# Design review: an antibody Fv against a bacterial DNA repair methyltransferase

## The starting design and how it sits

The starting design is a 222-residue antibody Fv, modelled against a bacterial methylated-DNA--[protein]-cysteine S-methyltransferase. All structures and binding outcomes here are computed, not measured.

Target sequence: MLGCITFIKNVKKNSFAERVRDAVRQIPRGETRSYREVARAIGHPGAARAVGTVMKNNHDLSVPCHRVIRANGEIGGFNRGGSEAKKKLLKLESAI

Starting design: VH: QVQLQESGAELVRPGASVKLSCKASGYTDTDYDDNWVKQRPGQGLEWIGNIYNLYGTTNYNQKFKDKATLTVDKSSNTAYIQLSSPTSEDSAVYYCTRRYNGLDYWGQGTTLTVSA VL: DIQLTQSPALMSASPGEKVTMTCSASSSVDKMYWYQQKPRSSPKPWIYLTSKLASGVPARFSGSGSGTSYSLTISSMEAEDAATYYCQQRDLVPYTFGGGTKLELK

Modelled complex:
Amino acid sequence: MLGCITFIKNVKKNSFAERVRDAVRQIPRGETRSYREVARAIGHPGAARAVGTVMKNNHDLSVPCHRVIRANGEIGGFNRGGSEAKKKLLKLESAI
Amino acid sequence: QVQLQESGAELVRPGASVKLSCKASGYTDTDYDDNWVKQRPGQGLEWIGNIYNLYGTTNYNQKFKDKATLTVDKSSNTAYIQLSSPTSEDSAVYYCTRRYNGLDYWGQGTTLTVSA
Amino acid sequence: DIQLTQSPALMSASPGEKVTMTCSASSSVDKMYWYQQKPRSSPKPWIYLTSKLASGVPARFSGSGSGTSYSLTISSMEAEDAATYYCQQRDLVPYTFGGGTKLELK
């Protein structure tokens, strides 16, 4: 009865970390968002530190973690070469 | 550099679905989003939604969620907005905009008139 | 949703006058964007990232602000500055616009 059974796809739960990564993927080249903005965008307005942890632990290259900065404009850390590498990427993108 | 050319003015009857287009020219990579903005005569600007080209991800203003459908055709570098079941309240100028490399590019606007 | 309230809705200024208009947000935003629109024309990007002038914008324009309070200033009014100015926030979907400030030449 193959045609009668709808295949139940394993629906990945939208974990907090995956929602953070998805929100960050939507930041276009040449723009930035703050950690607080990302937290607000995913419905967790008090979770800026947790957003930072997700970015720190992120190894998915499709997620432009360098585009997330502090609300005061300070660059912050970056797990791919530190704050100087992050600043260089942002300057190349005309984001700062 | 980037230029956005919107489709021509449309006159439609209520209920007749309509699809407006926005063709981009000039150099861009895939790391941008296209936004649509509504302006009724003598009124301000309303953000309808956007579509992020790289992933096809859409965000809608809740006001327009059941009215507007945003799509892109990467091969023709054209963004579309489809308006379902138009009413006189949908008569407006519709702008497409593209955010790329820190800059905003605006089309010339498409006037939609929904006859009573 | 973040509401943007522009004040005043309508103002006029003589050539040479300093013009200041405001955009107030219902909750804190990190940046503000401004557009100039003249009749029968599309809006034109005017100020981005709160204070940076778009290409071709005269140096008499400036933008400032933070948190919930932002402003656009013209140091010396010119006739060509008569237009409607809109603010926009892009912190939170929907990316709302203010209601506009119409600036007329007195």

Numbering is sequential along each chain and follows no antibody scheme. The heavy chain covers target R25, Q26, P28 and R29, where a helix runs into a loop, and reaches target E31, S62 and R67. The light chain lies along a highly charged stretch from target E31 to R40. Each step mutates the parent, meaning the best design so far, and is compared with it.

## Light-chain CDR-L3 and CDR-L2

Computationally, the binder carrying light-chain L92N binds less favorably than the parent. The leucine, in CDR-L3, rests against target R40, whereas the asparagine variant cannot be placed reliably on the target. Arginine has a nonpolar stem beneath its charged tip, which leucine probably suits better than a polar amide does.

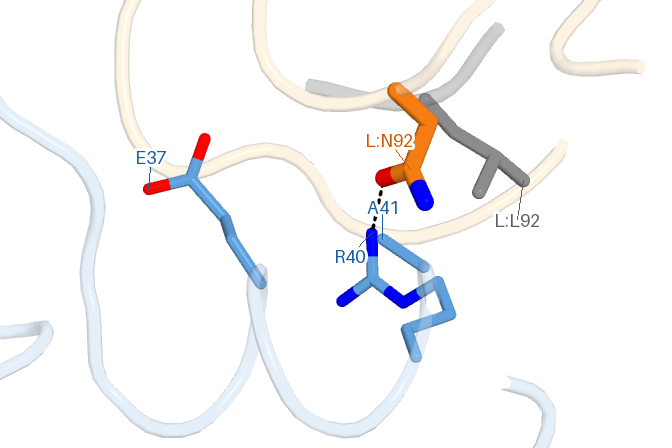
Light-chain L92N beside target E37, R40 and A41, with the old side chain in gray, the new one in orange and target residues in blue. Dashes in these pictures mark polar contacts in a single prediction; some don't hold up in repeat predictions, and the text doesn't count them.

For light-chain K52Y, the prediction is a setback. This CDR-L2 lysine only grazes target I96, and with tyrosine the binding arrangement becomes uncertain. So faint a contact does not explain the loss.

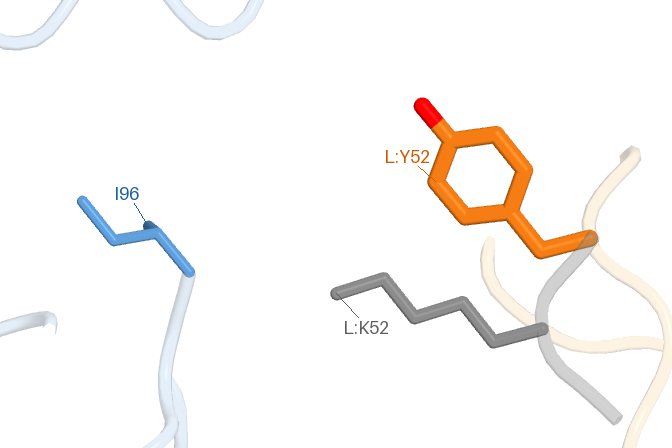
Light-chain K52Y with target I96.

## Heavy-chain CDR-H1 and CDR-H2

The next step, heavy-chain D31Y, is predicted to reduce binding. The CDR-H1 aspartate forms a salt bridge with target R67, lies against target R29 and hydrogen-bonds to its backbone. No dependable complex emerges for tyrosine, which removes the charge and adds a bulky ring where a small acid seems to fit.

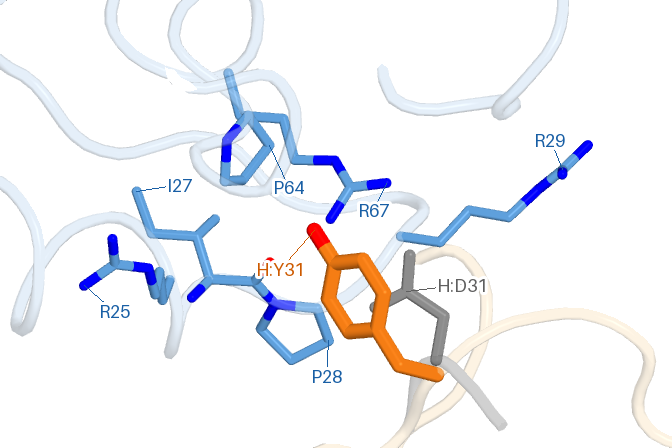
Heavy-chain D31Y laid onto the parent's pose, near target P28, R29 and R67.

Swapping in heavy-chain Y55F is expected to leave an equally good binder. The CDR-H2 tyrosine leans on target R25 and hydrogen-bonds to the backbone of target S62. Phenylalanine loses that bond but touches both residues, and heavy-chain G102 gains a backbone hydrogen bond with target G30. The hydroxyl appears dispensable, but without a gain the parent stays.

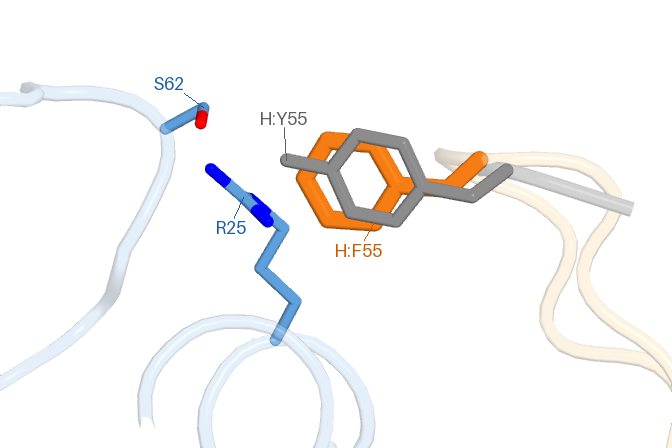
Heavy-chain Y55F with target R25 and S62.

## The light-chain loops

For light-chain D30K, the computed verdict is a loss. The CDR-L1 aspartate hydrogen-bonds to target S34 and pairs with target R36, while pressing against the like-charged target E37. Lysine might seem a good partner for that glutamate, yet the variant finds no convincing placement. Complementing the arginine probably matters more.

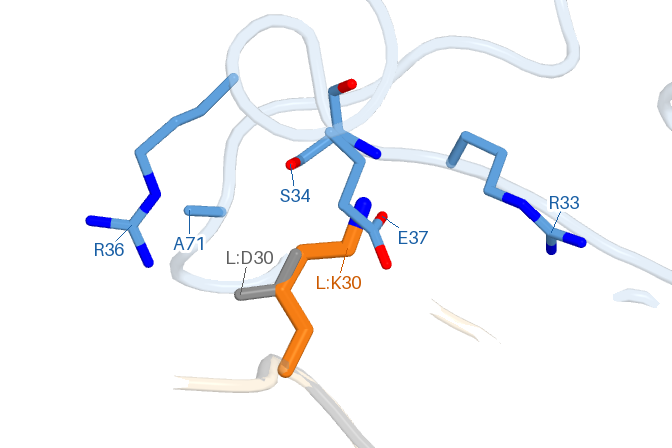
Light-chain D30K laid onto the parent's pose, near target S34, R36 and E37.

The light-chain L92M variant is modelled as a worse binder than the parent. Leucine's contact with target R40 again gives way to an unresolved complex. Since methionine is also nonpolar, hydrophobicity alone seems insufficient, and both replacements point to a preference for leucine's branched hydrocarbon shape.

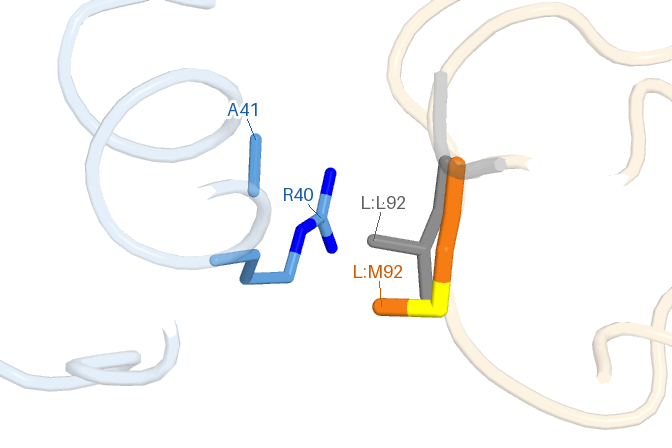
Light-chain L92M with target R40 and A41.

With light-chain L49R, computed binding compares favorably with the parent's, and the mutation is carried forward. The CDR-L2 leucine just brushes target A95, while arginine reaches lightly to target G30 and S94 as well. Elsewhere, heavy-chain D31 adds a backbone-to-backbone hydrogen bond with target R29, and heavy-chain R99 settles against target P28. Against that, heavy-chain D104 approaches the like-charged target E31, and light-chain Y95 loses its hydrogen bond to target R33. The new arginine's own contacts are slight, so the benefit may come from a shift in how the Fv sits.

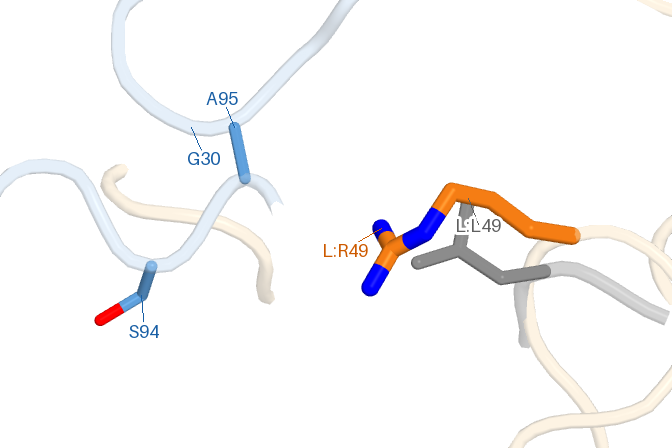
Light-chain L49R with target G30, S94 and A95.

Light-chain D91E comes out as a predicted improvement and joins L49R in the parent. Either acid at this CDR-L3 position hydrogen-bonds through its backbone to target R33 and lies against target E37, despite their shared charge. Glutamate, one methylene longer, also forms salt bridges with target R36 and R40 and rests against the latter. Heavy-chain D33 meanwhile gains contact with target P28. Reach is the likely explanation, since the same charge now meets the arginines on the target's helix.

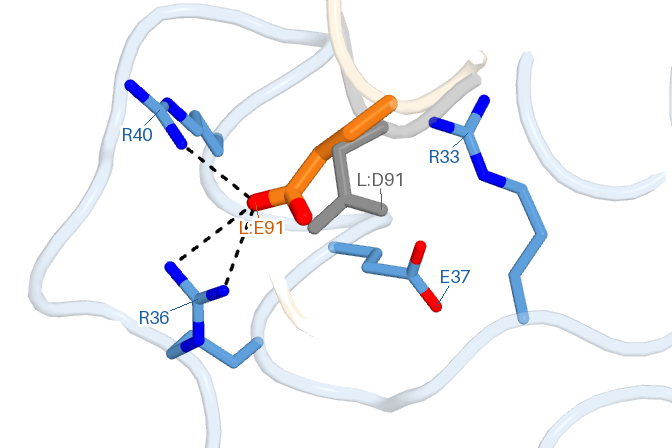
Light-chain D91E with target R33, R36, E37 and R40.

## CDR-H3 and CDR-L3

On heavy-chain N101E, the predicted call is no real change in binding, and the asparagine stays. Both residues make a backbone-to-backbone hydrogen bond from CDR-H3 to target R29. Glutamate trades asparagine's other hydrogen bond with that arginine for a salt bridge and packing. The cost of stripping water from a charged group may cancel the added attraction.

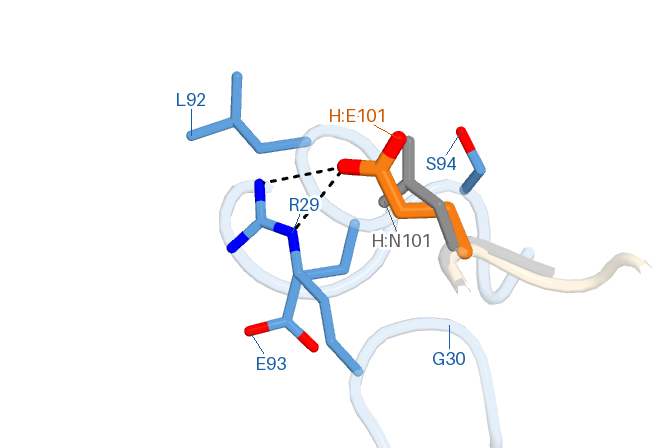
Heavy-chain N101E with target R29, G30, L92, E93 and S94.

Introducing light-chain R90S is expected to leave a far weaker binder. The backbone hydrogen bond from this position to target R33 survives, but neighboring light-chain E91 loses its own, and heavy-chain D33 and R99 both leave target P28. Heavy-chain R99 now touches target E31, and light-chain K31 comes near the like-charged target R33. These scattered changes suggest that the arginine helps hold the binding loops in position.

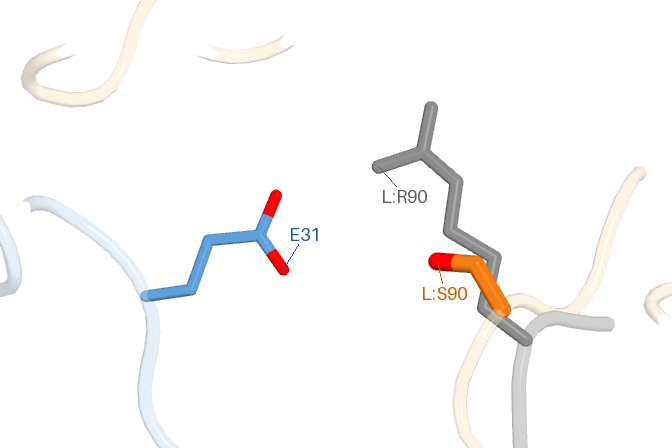
Light-chain R90S with target E31.

Heavy-chain G102F registers in the model as a large loss. The CDR-H3 glycine skims target R29, G30, E31, E93 and S94. Phenylalanine sits against target S94, and light-chain R49 gains a hydrogen bond to the backbone of target A95. However, heavy-chain D31 loses its backbone-to-backbone bond with target R29, and heavy-chain D33 comes off target P28. The ring plausibly wedges the heavy chain away from the target loop.

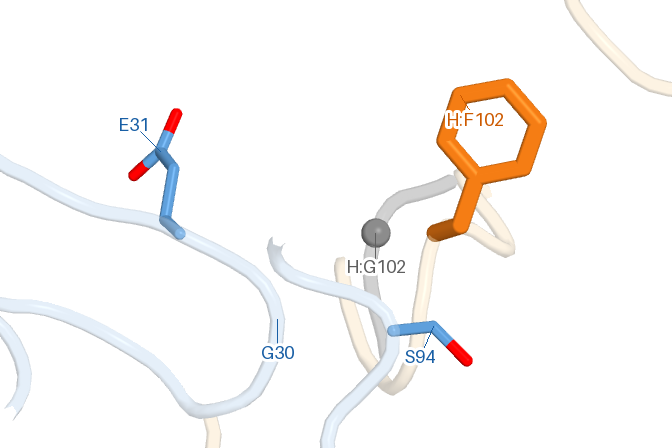
Heavy-chain G102F with target G30, E31 and S94.

The light-chain V93I variant is predicted to be about as good a binder as the parent and is not kept. Neither side chain makes lasting contact with the target, so the extra carbon in CDR-L3 presumably has nothing there to engage.

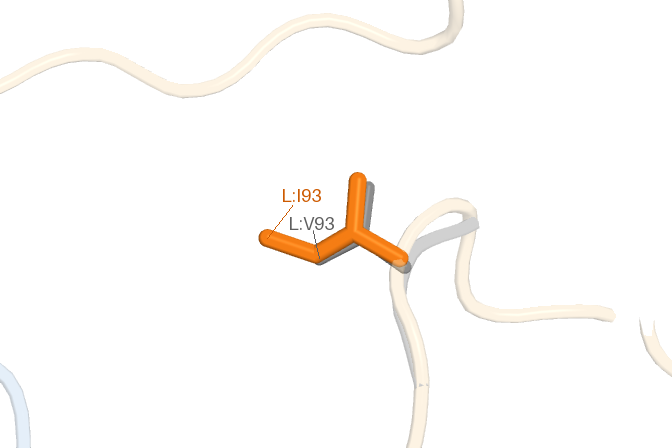
Light-chain V93I, with no target residue close enough to draw.

In the computed comparison, the Fv carrying light-chain Y95N binds far less favorably than the parent. The CDR-L3 tyrosine now only grazes target R33, and asparagine has no consistent target contact. Heavy-chain R99 gains a salt bridge with target E31, but it and heavy-chain D33 lose target P28, while heavy-chain D31 loses its backbone-to-backbone bond with target R29. The ring may support the junction between the antibody chains, which would explain these effects on the heavy chain.

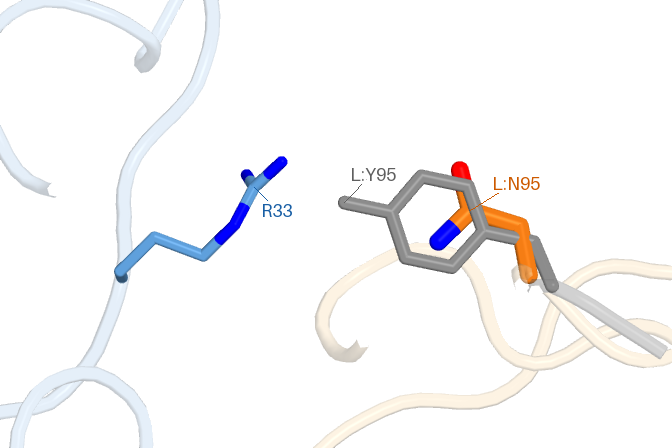
Light-chain Y95N with target R33.

## CDR-H1 and CDR-L1

Heavy-chain D31Y, repeated on the current parent, is predicted to reduce binding greatly. The aspartate holds its original contacts with target R29 and R67, plus the backbone bond that arrived with light-chain L49R. Once more the tyrosine variant has no trustworthy placement, so the light-chain gains do not appear to compensate for losing this acid.

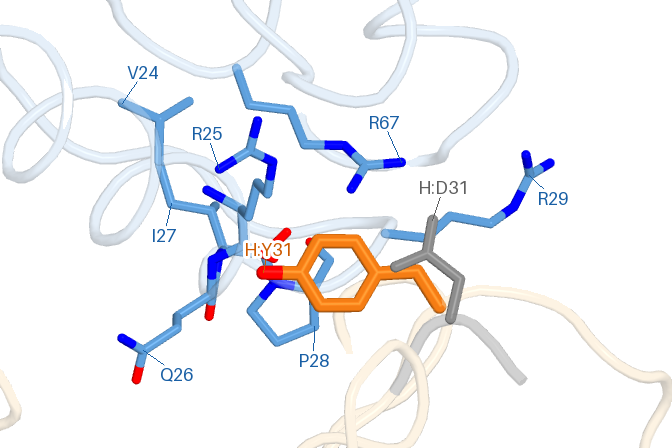
Heavy-chain D31Y laid onto the current parent's pose, near target V24 through R29 and R67.

Substituting light-chain D30E is expected to make a stronger binder, and this variant becomes the parent. Glutamate keeps the hydrogen bond to target S34, the salt bridge with target R36 and the like-charge contact with target E37. It adds packing against target R36 and A71. Read alongside the lysine variant, this suggests that extra length helps provided the negative charge remains.

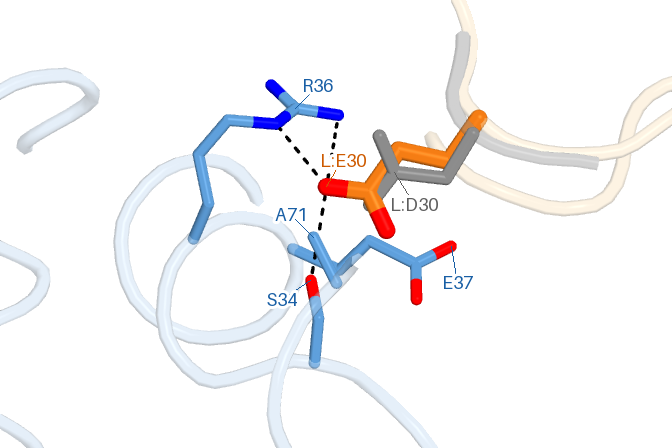
Light-chain D30E with target S34, R36, E37 and A71.

## Tyrosines beside the target loop

Heavy-chain Y100R amounts to a neutral change in the prediction and is not adopted. The CDR-H3 tyrosine lies against target R29, which arginine scarcely reaches. Heavy-chain R99 loses contact with target P28, while heavy-chain D104 moves clear of the like-charged target E31. Lost packing and eased repulsion may roughly balance.

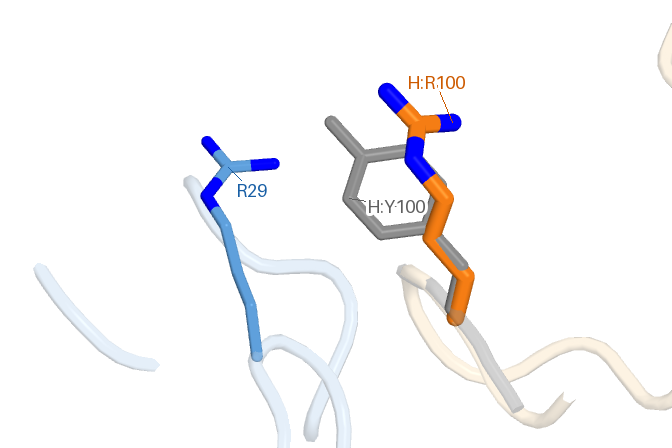
Heavy-chain Y100R with target R29.

For light-chain Y33F, the modelled verdict is neutral, so the parent stands. The CDR-L1 tyrosine makes only glancing contact with target E31, and phenylalanine has none that persists. The hydroxyl seems to contribute little.

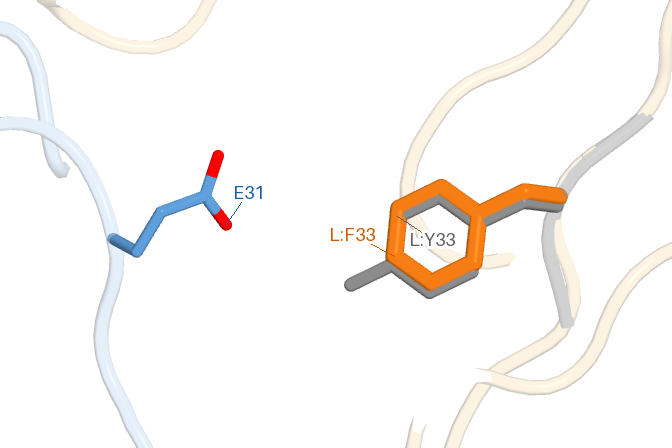
Light-chain Y33F with target E31.

## The whole interface

The best design carries light-chain L49R+D91E+D30E. It is predicted to bind far better than the start, and its interface is modelled with confidence.

Final design: VH: QVQLQESGAELVRPGASVKLSCKASGYTDTDYDDNWVKQRPGQGLEWIGNIYNLYGTTNYNQKFKDKATLTVDKSSNTAYIQLSSPTSEDSAVYYCTRRYNGLDYWGQGTTLTVSA VL: DIQLTQSPALMSASPGEKVTMTCSASSSVEKMYWYQQKPRSSPKPWIYRTSKLASGVPARFSGSGSGTSYSLTISSMEAEDAATYYCQQRELVPYTFGGGTKLELK

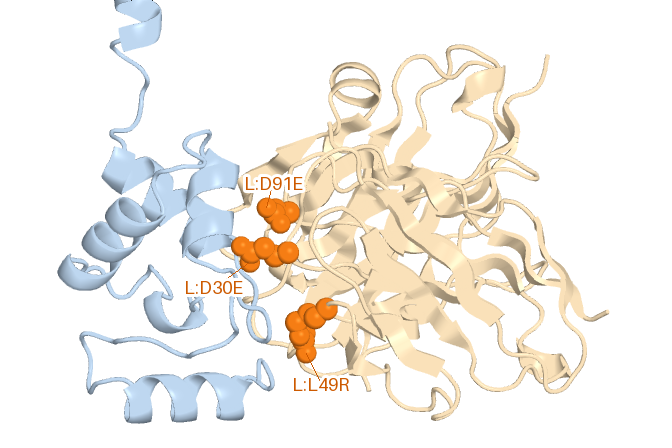
The final complex, with the target in pale blue, the binder in pale orange and the side chains that differ from the start as orange spheres.

Facing target R36 and R40, the predictions favor long acidic side chains, namely glutamate at light-chain positions 30 and 91, with leucine retained at light-chain 92. Facing target R29 and R67, they favor keeping aspartate at heavy-chain 31. Arginine is preferred to leucine at light-chain 49, possibly for its effect on how the Fv sits.

They also favor preserving light-chain R90 and Y95 and heavy-chain G102, despite their modest direct contacts. The replacement tried at each brings a large predicted loss along with reduced heavy-chain packing on target P28. Heavy-chain 55, 100 and 101 and light-chain 33 and 93 tolerate the mutations tried, without gain.

The predictions argue against aromatic bulk at heavy-chain 31 or 102, a positive charge at light-chain 30, tyrosine at light-chain 52, and asparagine or methionine at light-chain 92. Overall, they favor a binder whose light-chain acids reach the target's helical arginines while its heavy chain stays close against target P28 and R29.